Designing a minibinder for a four-helix bundle protein

The target is a four-helix bundle protein from Chitinophagaceae. Its binding site runs along a mostly helical face, where nonpolar side chains lie among polar and charged ones.

Target sequence: MVIDPEPHLNTRMFDFEKLEVYQVTKTQNIEVLKFLFQQPGLNADFANQWKEVSMGTVINLAESTARMTHPEKKHFLTIARGNINSCVALMELGKEIGWIDRADL

The starting binder, with 74 residues and two helices: MDKEFQKILEIEENIGENLAELLAVYEELEDDDDDDDDDEKEELKKEAKEIIKEIARLFKEARKYWKKIRKASQ

Structure prediction before any mutation:
Amino acid sequence: MVIDPEPHLNTRMFDFEKLEVYQVTKTQNIEVLKFLFQQPGLNADFANQWKEVSMGTVINLAESTARMTHPEKKHFLTIARGNINSCVALMELGKEIGWIDRADL
Amino acid sequence: MDKEFQKILEIEENIGENLAELLAVYEELEDDDDDDDDDEKEELKKEAKEIIKEIARLFKEARKYWKKIRKASQ
């Protein structure tokens, strides 16, 4: 592997919309992770699953924006969408069983 | 708050819908290589960019509500 002498020039601002979606997805999921760390009454297995799918959304959207071919983009978008659906399901479940309401001190 | 959680659920569902639309656009771009004209491909690429922009807006909106919940719980 040859070391690129100016690697940051090759990655800087190549696609503003792609960079923006990664940054806002990351910062939104940082807020989710901070919320989960501040919920001492939340079941650990439930919180860990939610953390995992929250991080998975960020990672797979980033991967999709970085890939060059449409089949690769579709692959990572499919995973990211599954993680979003899991986030919705976990939020609904946590709300219905009362874990989120109690944790909302 | 119950209100903030409900708003986030709606936003996350909208993100899911926009991801499904983006997948459909990439499916058309993948399948139409042989019989597309350049104008149709450019319109699909433009649509993909607008969907990505909407996804970013939705995540930014969800972040607002998460910040309210987190501050209320401090």

Every structure here is a computed model of the two proteins together, and every outcome is predicted from such models rather than measured. Each round mutates the working design, the best so far. Mutated positions belong to the binder, and the residues they touch belong to the target.

Q: Binder F59, on the second helix, rests against target V24, T25, Q28, L61 and I84. What does F to I at position 59 do?

A: Predicted affinity falls sharply, so F59 stays. Isoleucine misses L61 and I84, suggesting that the ring's reach matters.

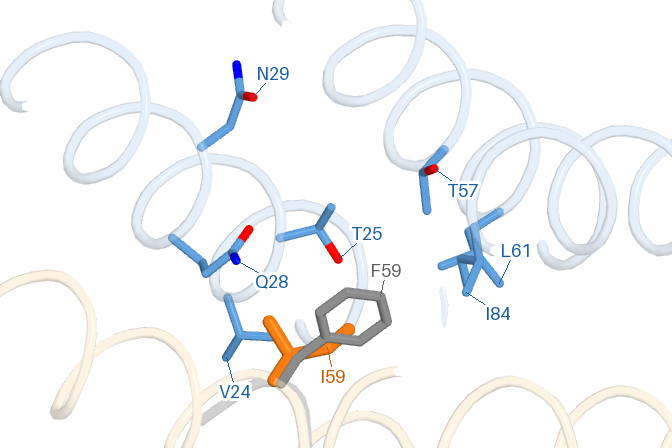
F to I at position 59 near target V24, L61 and I84, with the old side chain gray, the new orange and target residues blue. Dashes in these pictures mark polar contacts in a single prediction; only those that persist from model to model count as bonds in the text.

Q: On the first helix, L9 touches target V88, M91 and E92. What about L to I at position 9?

A: This is a predicted gain, and it is kept. Isoleucine gives up V88, while binder E12 picks up target I84 and M91. The benefit may come from how its neighbors settle.

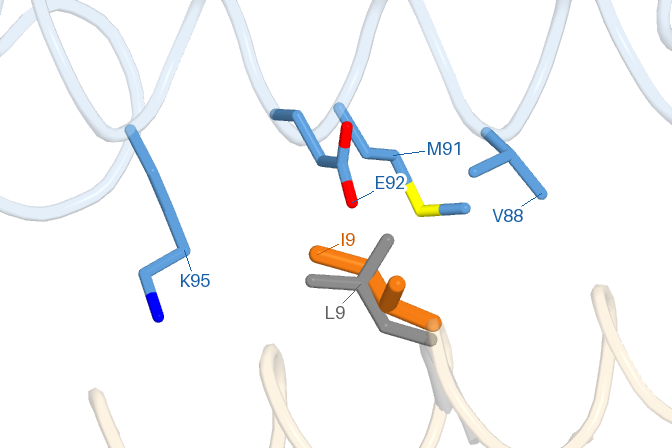
L to I at position 9, beside target V88, M91 and E92.

Q: W66, on the second helix, spans target Q28, E31, V32, F35, W50 and M91. How does W to L at position 66 fare?

A: Computed binding goes down, and W66 remains. Leucine loses Q28, W50 and M91, probably because it is too small to fill the space.

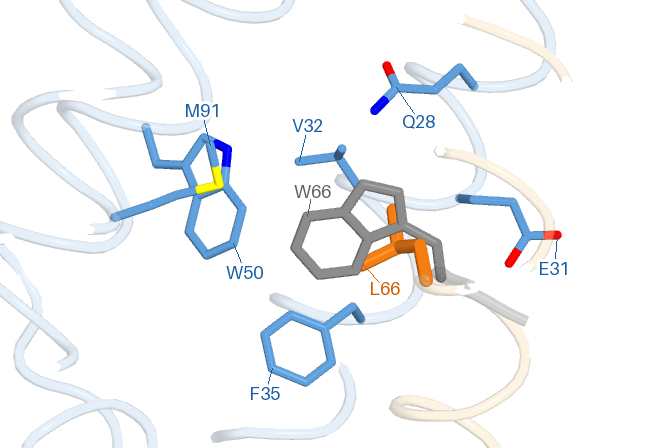
W to L at position 66, among target Q28, F35, W50 and M91.

Q: Near the binder's end, S73 grazes target Q38 and Q39. What follows from S to Q at position 73?

A: Predicted affinity is about the same, so serine stays. Glutamine meets F35 and hydrogen-bonds to Q39, but such peripheral contacts may be worth little.

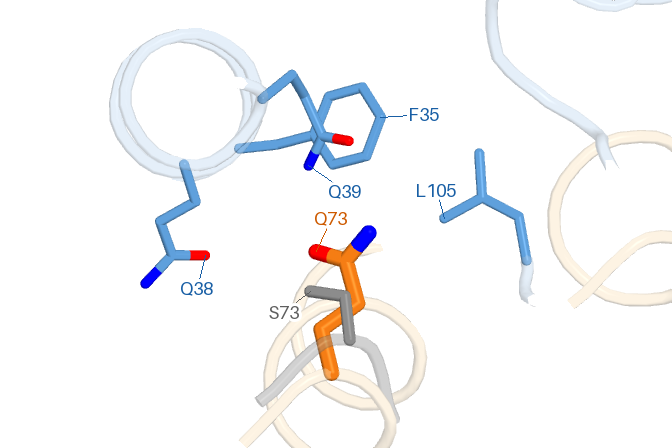
S to Q at position 73, with target F35, Q38 and Q39.

Q: Late in the first helix, E30 touches target P71 and forms a salt bridge with K74. What comes of E to L at position 30?

A: It makes a poorer predicted binder and is dropped. Leucine contacts H70, P71 and K74, which apparently cannot make up for the lost charge pair.

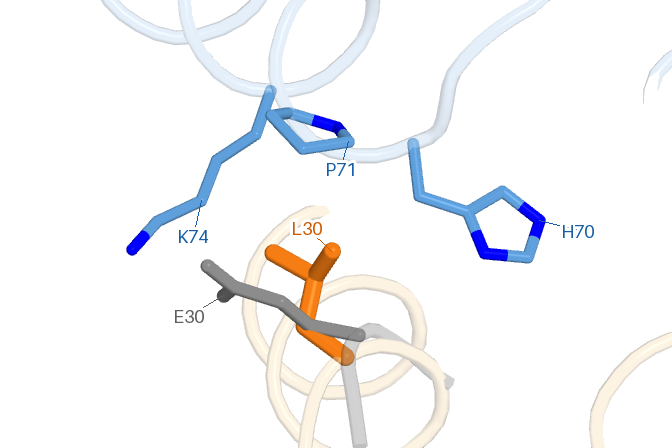
E to L at position 30, near target H70, P71 and K74.

Q: Binder I8 touches M91, E12 hydrogen-bonds to Q28 and touches I84 and M91, and K60 and R70 form salt bridges with E20 and E31, respectively. What if we combine I to V at position 8, E to V at position 12, K to R at position 60 and R to K at position 70?

A: The predicted loss is large, and none is kept. Both salt bridges and position 8's contact survive, but V12 loses Q28 and M91, and K70 leaves target K34 and F35. The missing hydrogen bond is a plausible cause, though no mutation is isolated.

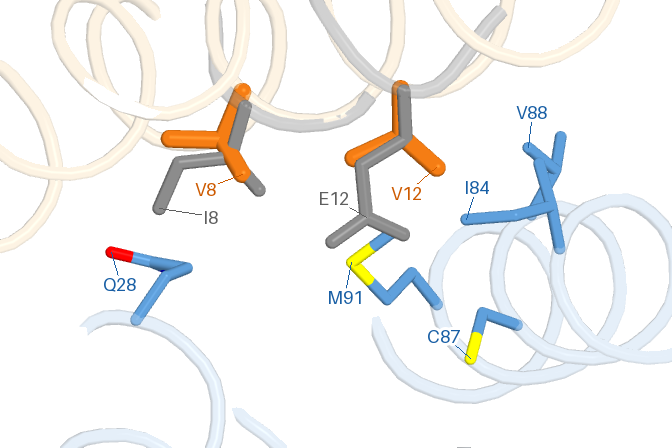
E to V at position 12 and I to V at position 8, near target Q28, I84 and M91.

Q: Early in the first helix, F5 lies against target F35 and I100. What does F to L at position 5 bring?

A: Computed binding holds about level, and F5 stays. Leucine keeps I100 and swaps F35 for M91 and K95, seemingly an even trade.

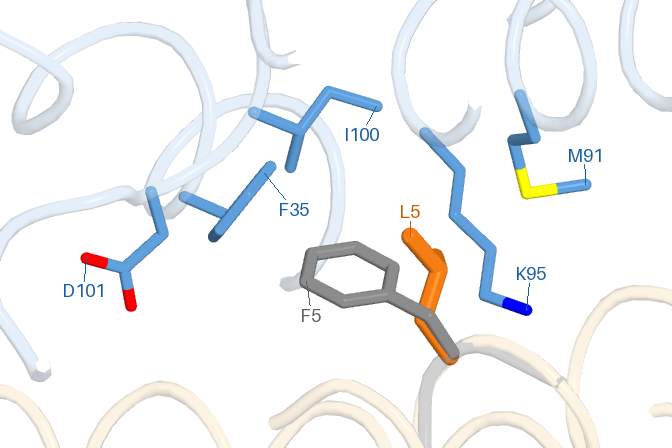
F to L at position 5, with target F35, M91, K95 and I100.

Q: Consider F to A at position 5, L to V at position 29, R to K at position 63 and R to K at position 70. F5 and R70 both touch target F35, L29 touches H70, and R63 meets Q28 and hydrogen-bonds to T27. What happens?

A: Predicted affinity is lower, so the set is discarded. V29 keeps H70, but A5 hardly reaches the target, K63 loses the hydrogen bond and K70 leaves F35. Thinner packing around F35 may contribute.

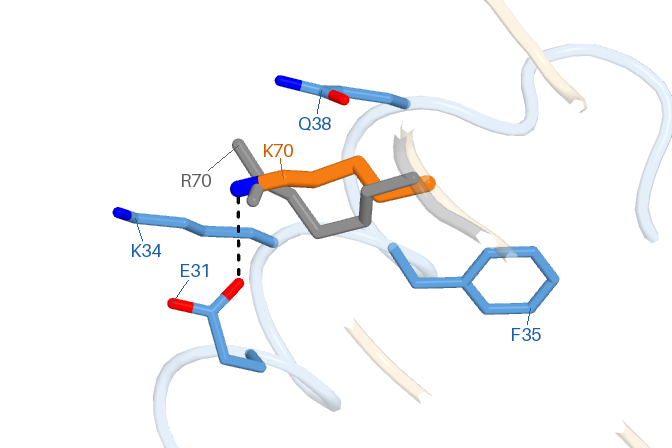
R to K at position 70, beside target E31, K34 and F35.

Q: Binder E12 still hydrogen-bonds to target Q28 and touches I84 and M91. How about E to Y at position 12?

A: Predicted affinity rises, and Y12 joins the working design. Tyrosine keeps the hydrogen bond while nestling against Q28, I84, C87, V88 and M91. A ring with a polar tip likely suits this largely nonpolar patch better than a charge does.

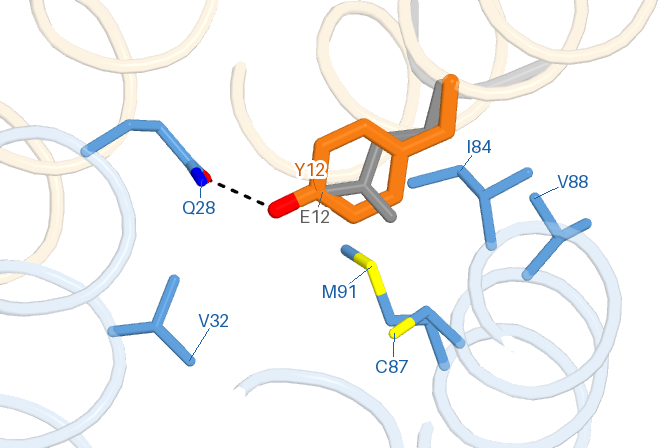
E to Y at position 12, among target Q28, I84, C87, V88 and M91.

Q: Binder I8 touches M91, I52 touches V21, I55 brushes L61, and R70 meets E31, K34 and F35. What results from I to N at position 8, I to K at position 52, I to F at position 55 and R to K at position 70?

A: Together they give a predicted loss and are set aside. K52 adds E17, and F55 reaches V21 and L61. However, N8 only skims M91, K70 keeps just its salt bridge, and binder Y12 loses packing against Q28 and V88. These losses may outweigh the additions.

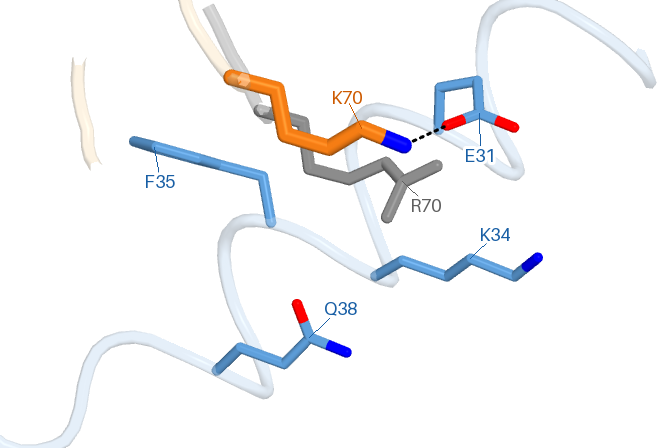
R to K at position 70, with target E31, K34, F35 and Q38.

Q: Q6, on the first helix, hydrogen-bonds to target K95. Does Q to H at position 6 matter?

A: Predicted affinity hardly moves, and Q6 stays. Histidine only brushes K95, so that bond appears dispensable.

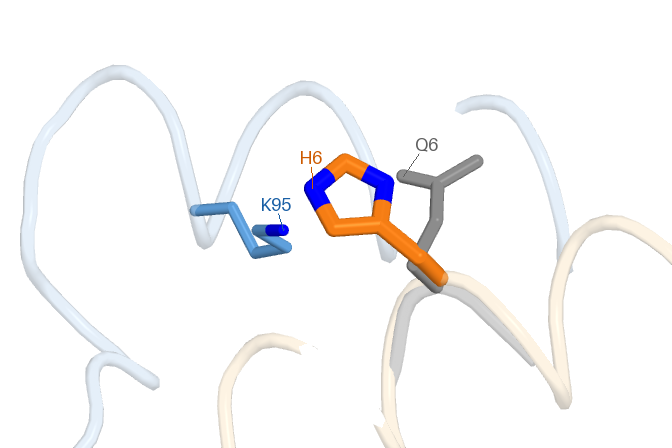
Q to H at position 6, beside target K95.

Q: Binder F5 now touches target F35, M91 and I100. What does F to Y at position 5 do?

A: Computed binding is essentially unchanged, so the working design stands. Tyrosine adds W50, K95 and a hydrogen bond to the M91 backbone, perhaps offset by losing F35 and burying a hydroxyl.

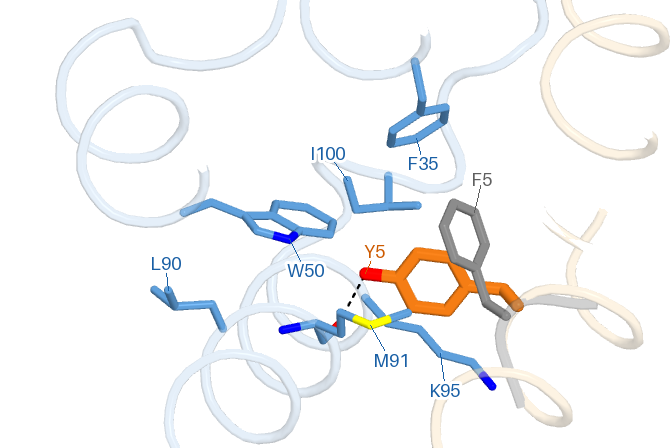
F to Y at position 5, among target F35, W50, M91 and I100.

Q: On the second helix, K49 leans on target E17. What about K to R at position 49?

A: There is no clear predicted change, and K49 remains. Arginine forms a salt bridge with E17, but competition from water may limit its value.

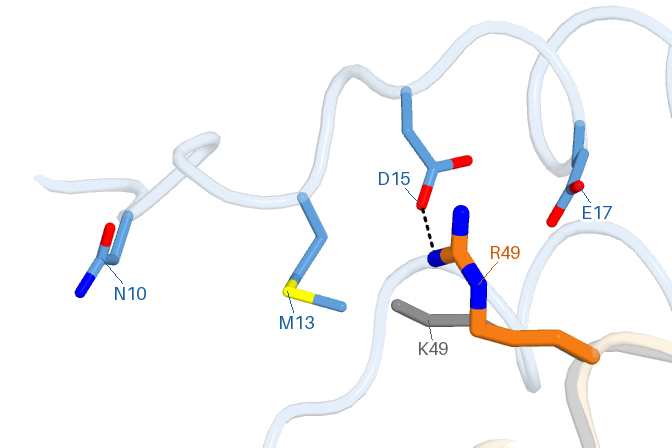
K to R at position 49, near target M13 and E17.

Q: Take F to Y at position 5, G to S at position 16, R to A at position 63 and S to Q at position 73. F5 touches target F35, M91 and I100, G16 grazes R81 and I84, R63 meets T27 and Q28, and S73 skims Q38 and Q39. How does this round go?

A: The result is a better predicted binder, and all four are carried forward. S16 hydrogen-bonds to R81 and N85, Y5 to the M91 backbone and Q73 to Q39, while A63 keeps Q28. Since Y5 and Q73 each did little alone, S16 or A63 may be responsible, though the combination could matter.

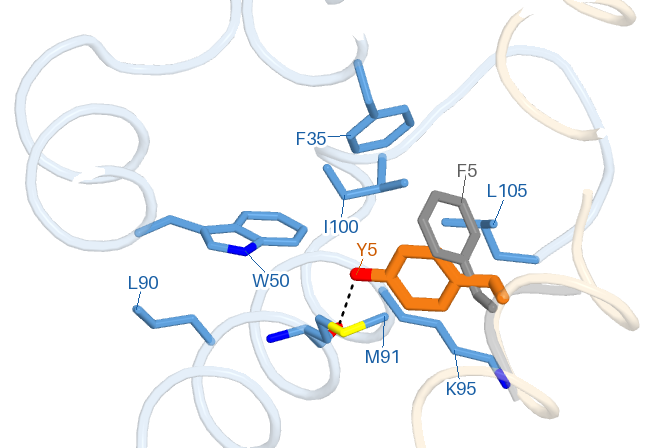
F to Y at position 5, with target W50, M91, K95 and I100.

Q: Binder M1 touches F35, I100 and D101, L22 touches L77, and F59 and W66 spread widely around target Q28. What follows from M to L at position 1, L to V at position 22, F to S at position 59 and W to L at position 66?

A: Computed binding goes down, and none is adopted. V22 keeps L77, but L1 has no lasting contact, S59 retains only Q28, and L66 again misses Q28, W50 and M91. Earlier single mutations point to the missing rings as the likely cause.

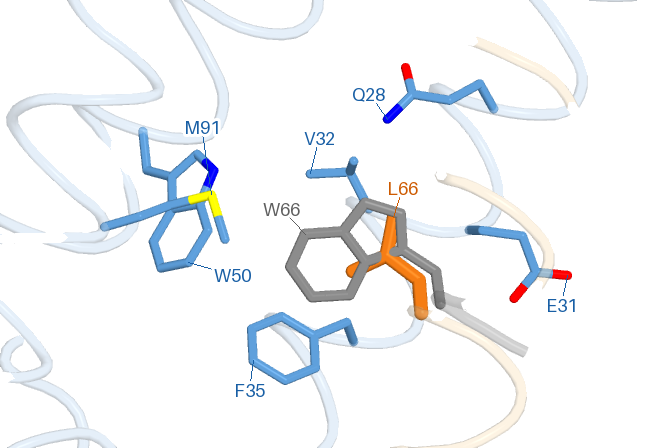
W to L at position 66, near target V32, F35, W50 and M91.

Q: With M1 sitting as before, binder L23 touches K74 and L77, E27 touches K74, and L29 touches H70. What of M to F at position 1, L to V at position 23, E to D at position 27 and L to R at position 29?

A: Predicted affinity falls, leaving the working design as it was. V23 keeps its partners, F1 holds only I100, and R29 scarcely reaches H70. D27 gains a salt bridge to K74 as binder E30 loses its own. Placing arginine near the positive K74 may hurt, but the causes cannot be separated.

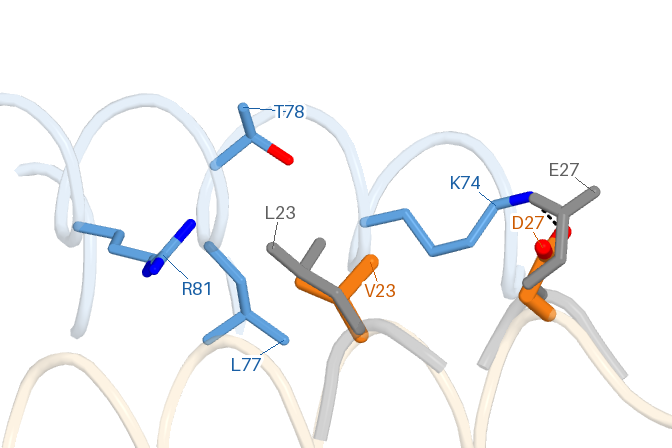
L to V at position 23 and E to D at position 27, near target K74 and L77.

The best design overall comes from round 14 and is a far better predicted binder than the start. It carries Y5, I9, Y12, S16, A63 and Q73.

Final sequence: MDKEYQKIIEIYENISENLAELLAVYEELEDDDDDDDDDEKEELKKEAKEIIKEIARLFKEAAKYWKKIRKAQQ

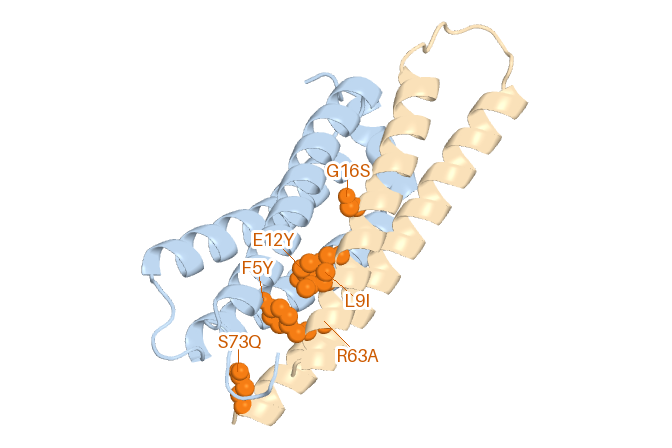
The final complex, with the target pale blue, the binder pale orange and side chains that differ from the start as orange spheres.

The predictions favor large aromatic side chains at the heart of the interface: binder F59 reaching target L61 and I84, W66 reaching W50 and M91, and Y12 covering a nonpolar patch while hydrogen-bonding to Q28. They prefer isoleucine to leucine at position 9, and glutamate to leucine at position 30, opposite target K74. A small polar serine at 16 and alanine at 63 are supported only as part of a group.

The models argue against shrinking the rings at 59 and 66 or removing the charge at 30. Lysine at 70 appears only in sets with lower predicted affinity, so arginine is the safer choice. Single polar contacts at positions 5, 6, 49 and 73 make little predicted difference on their own.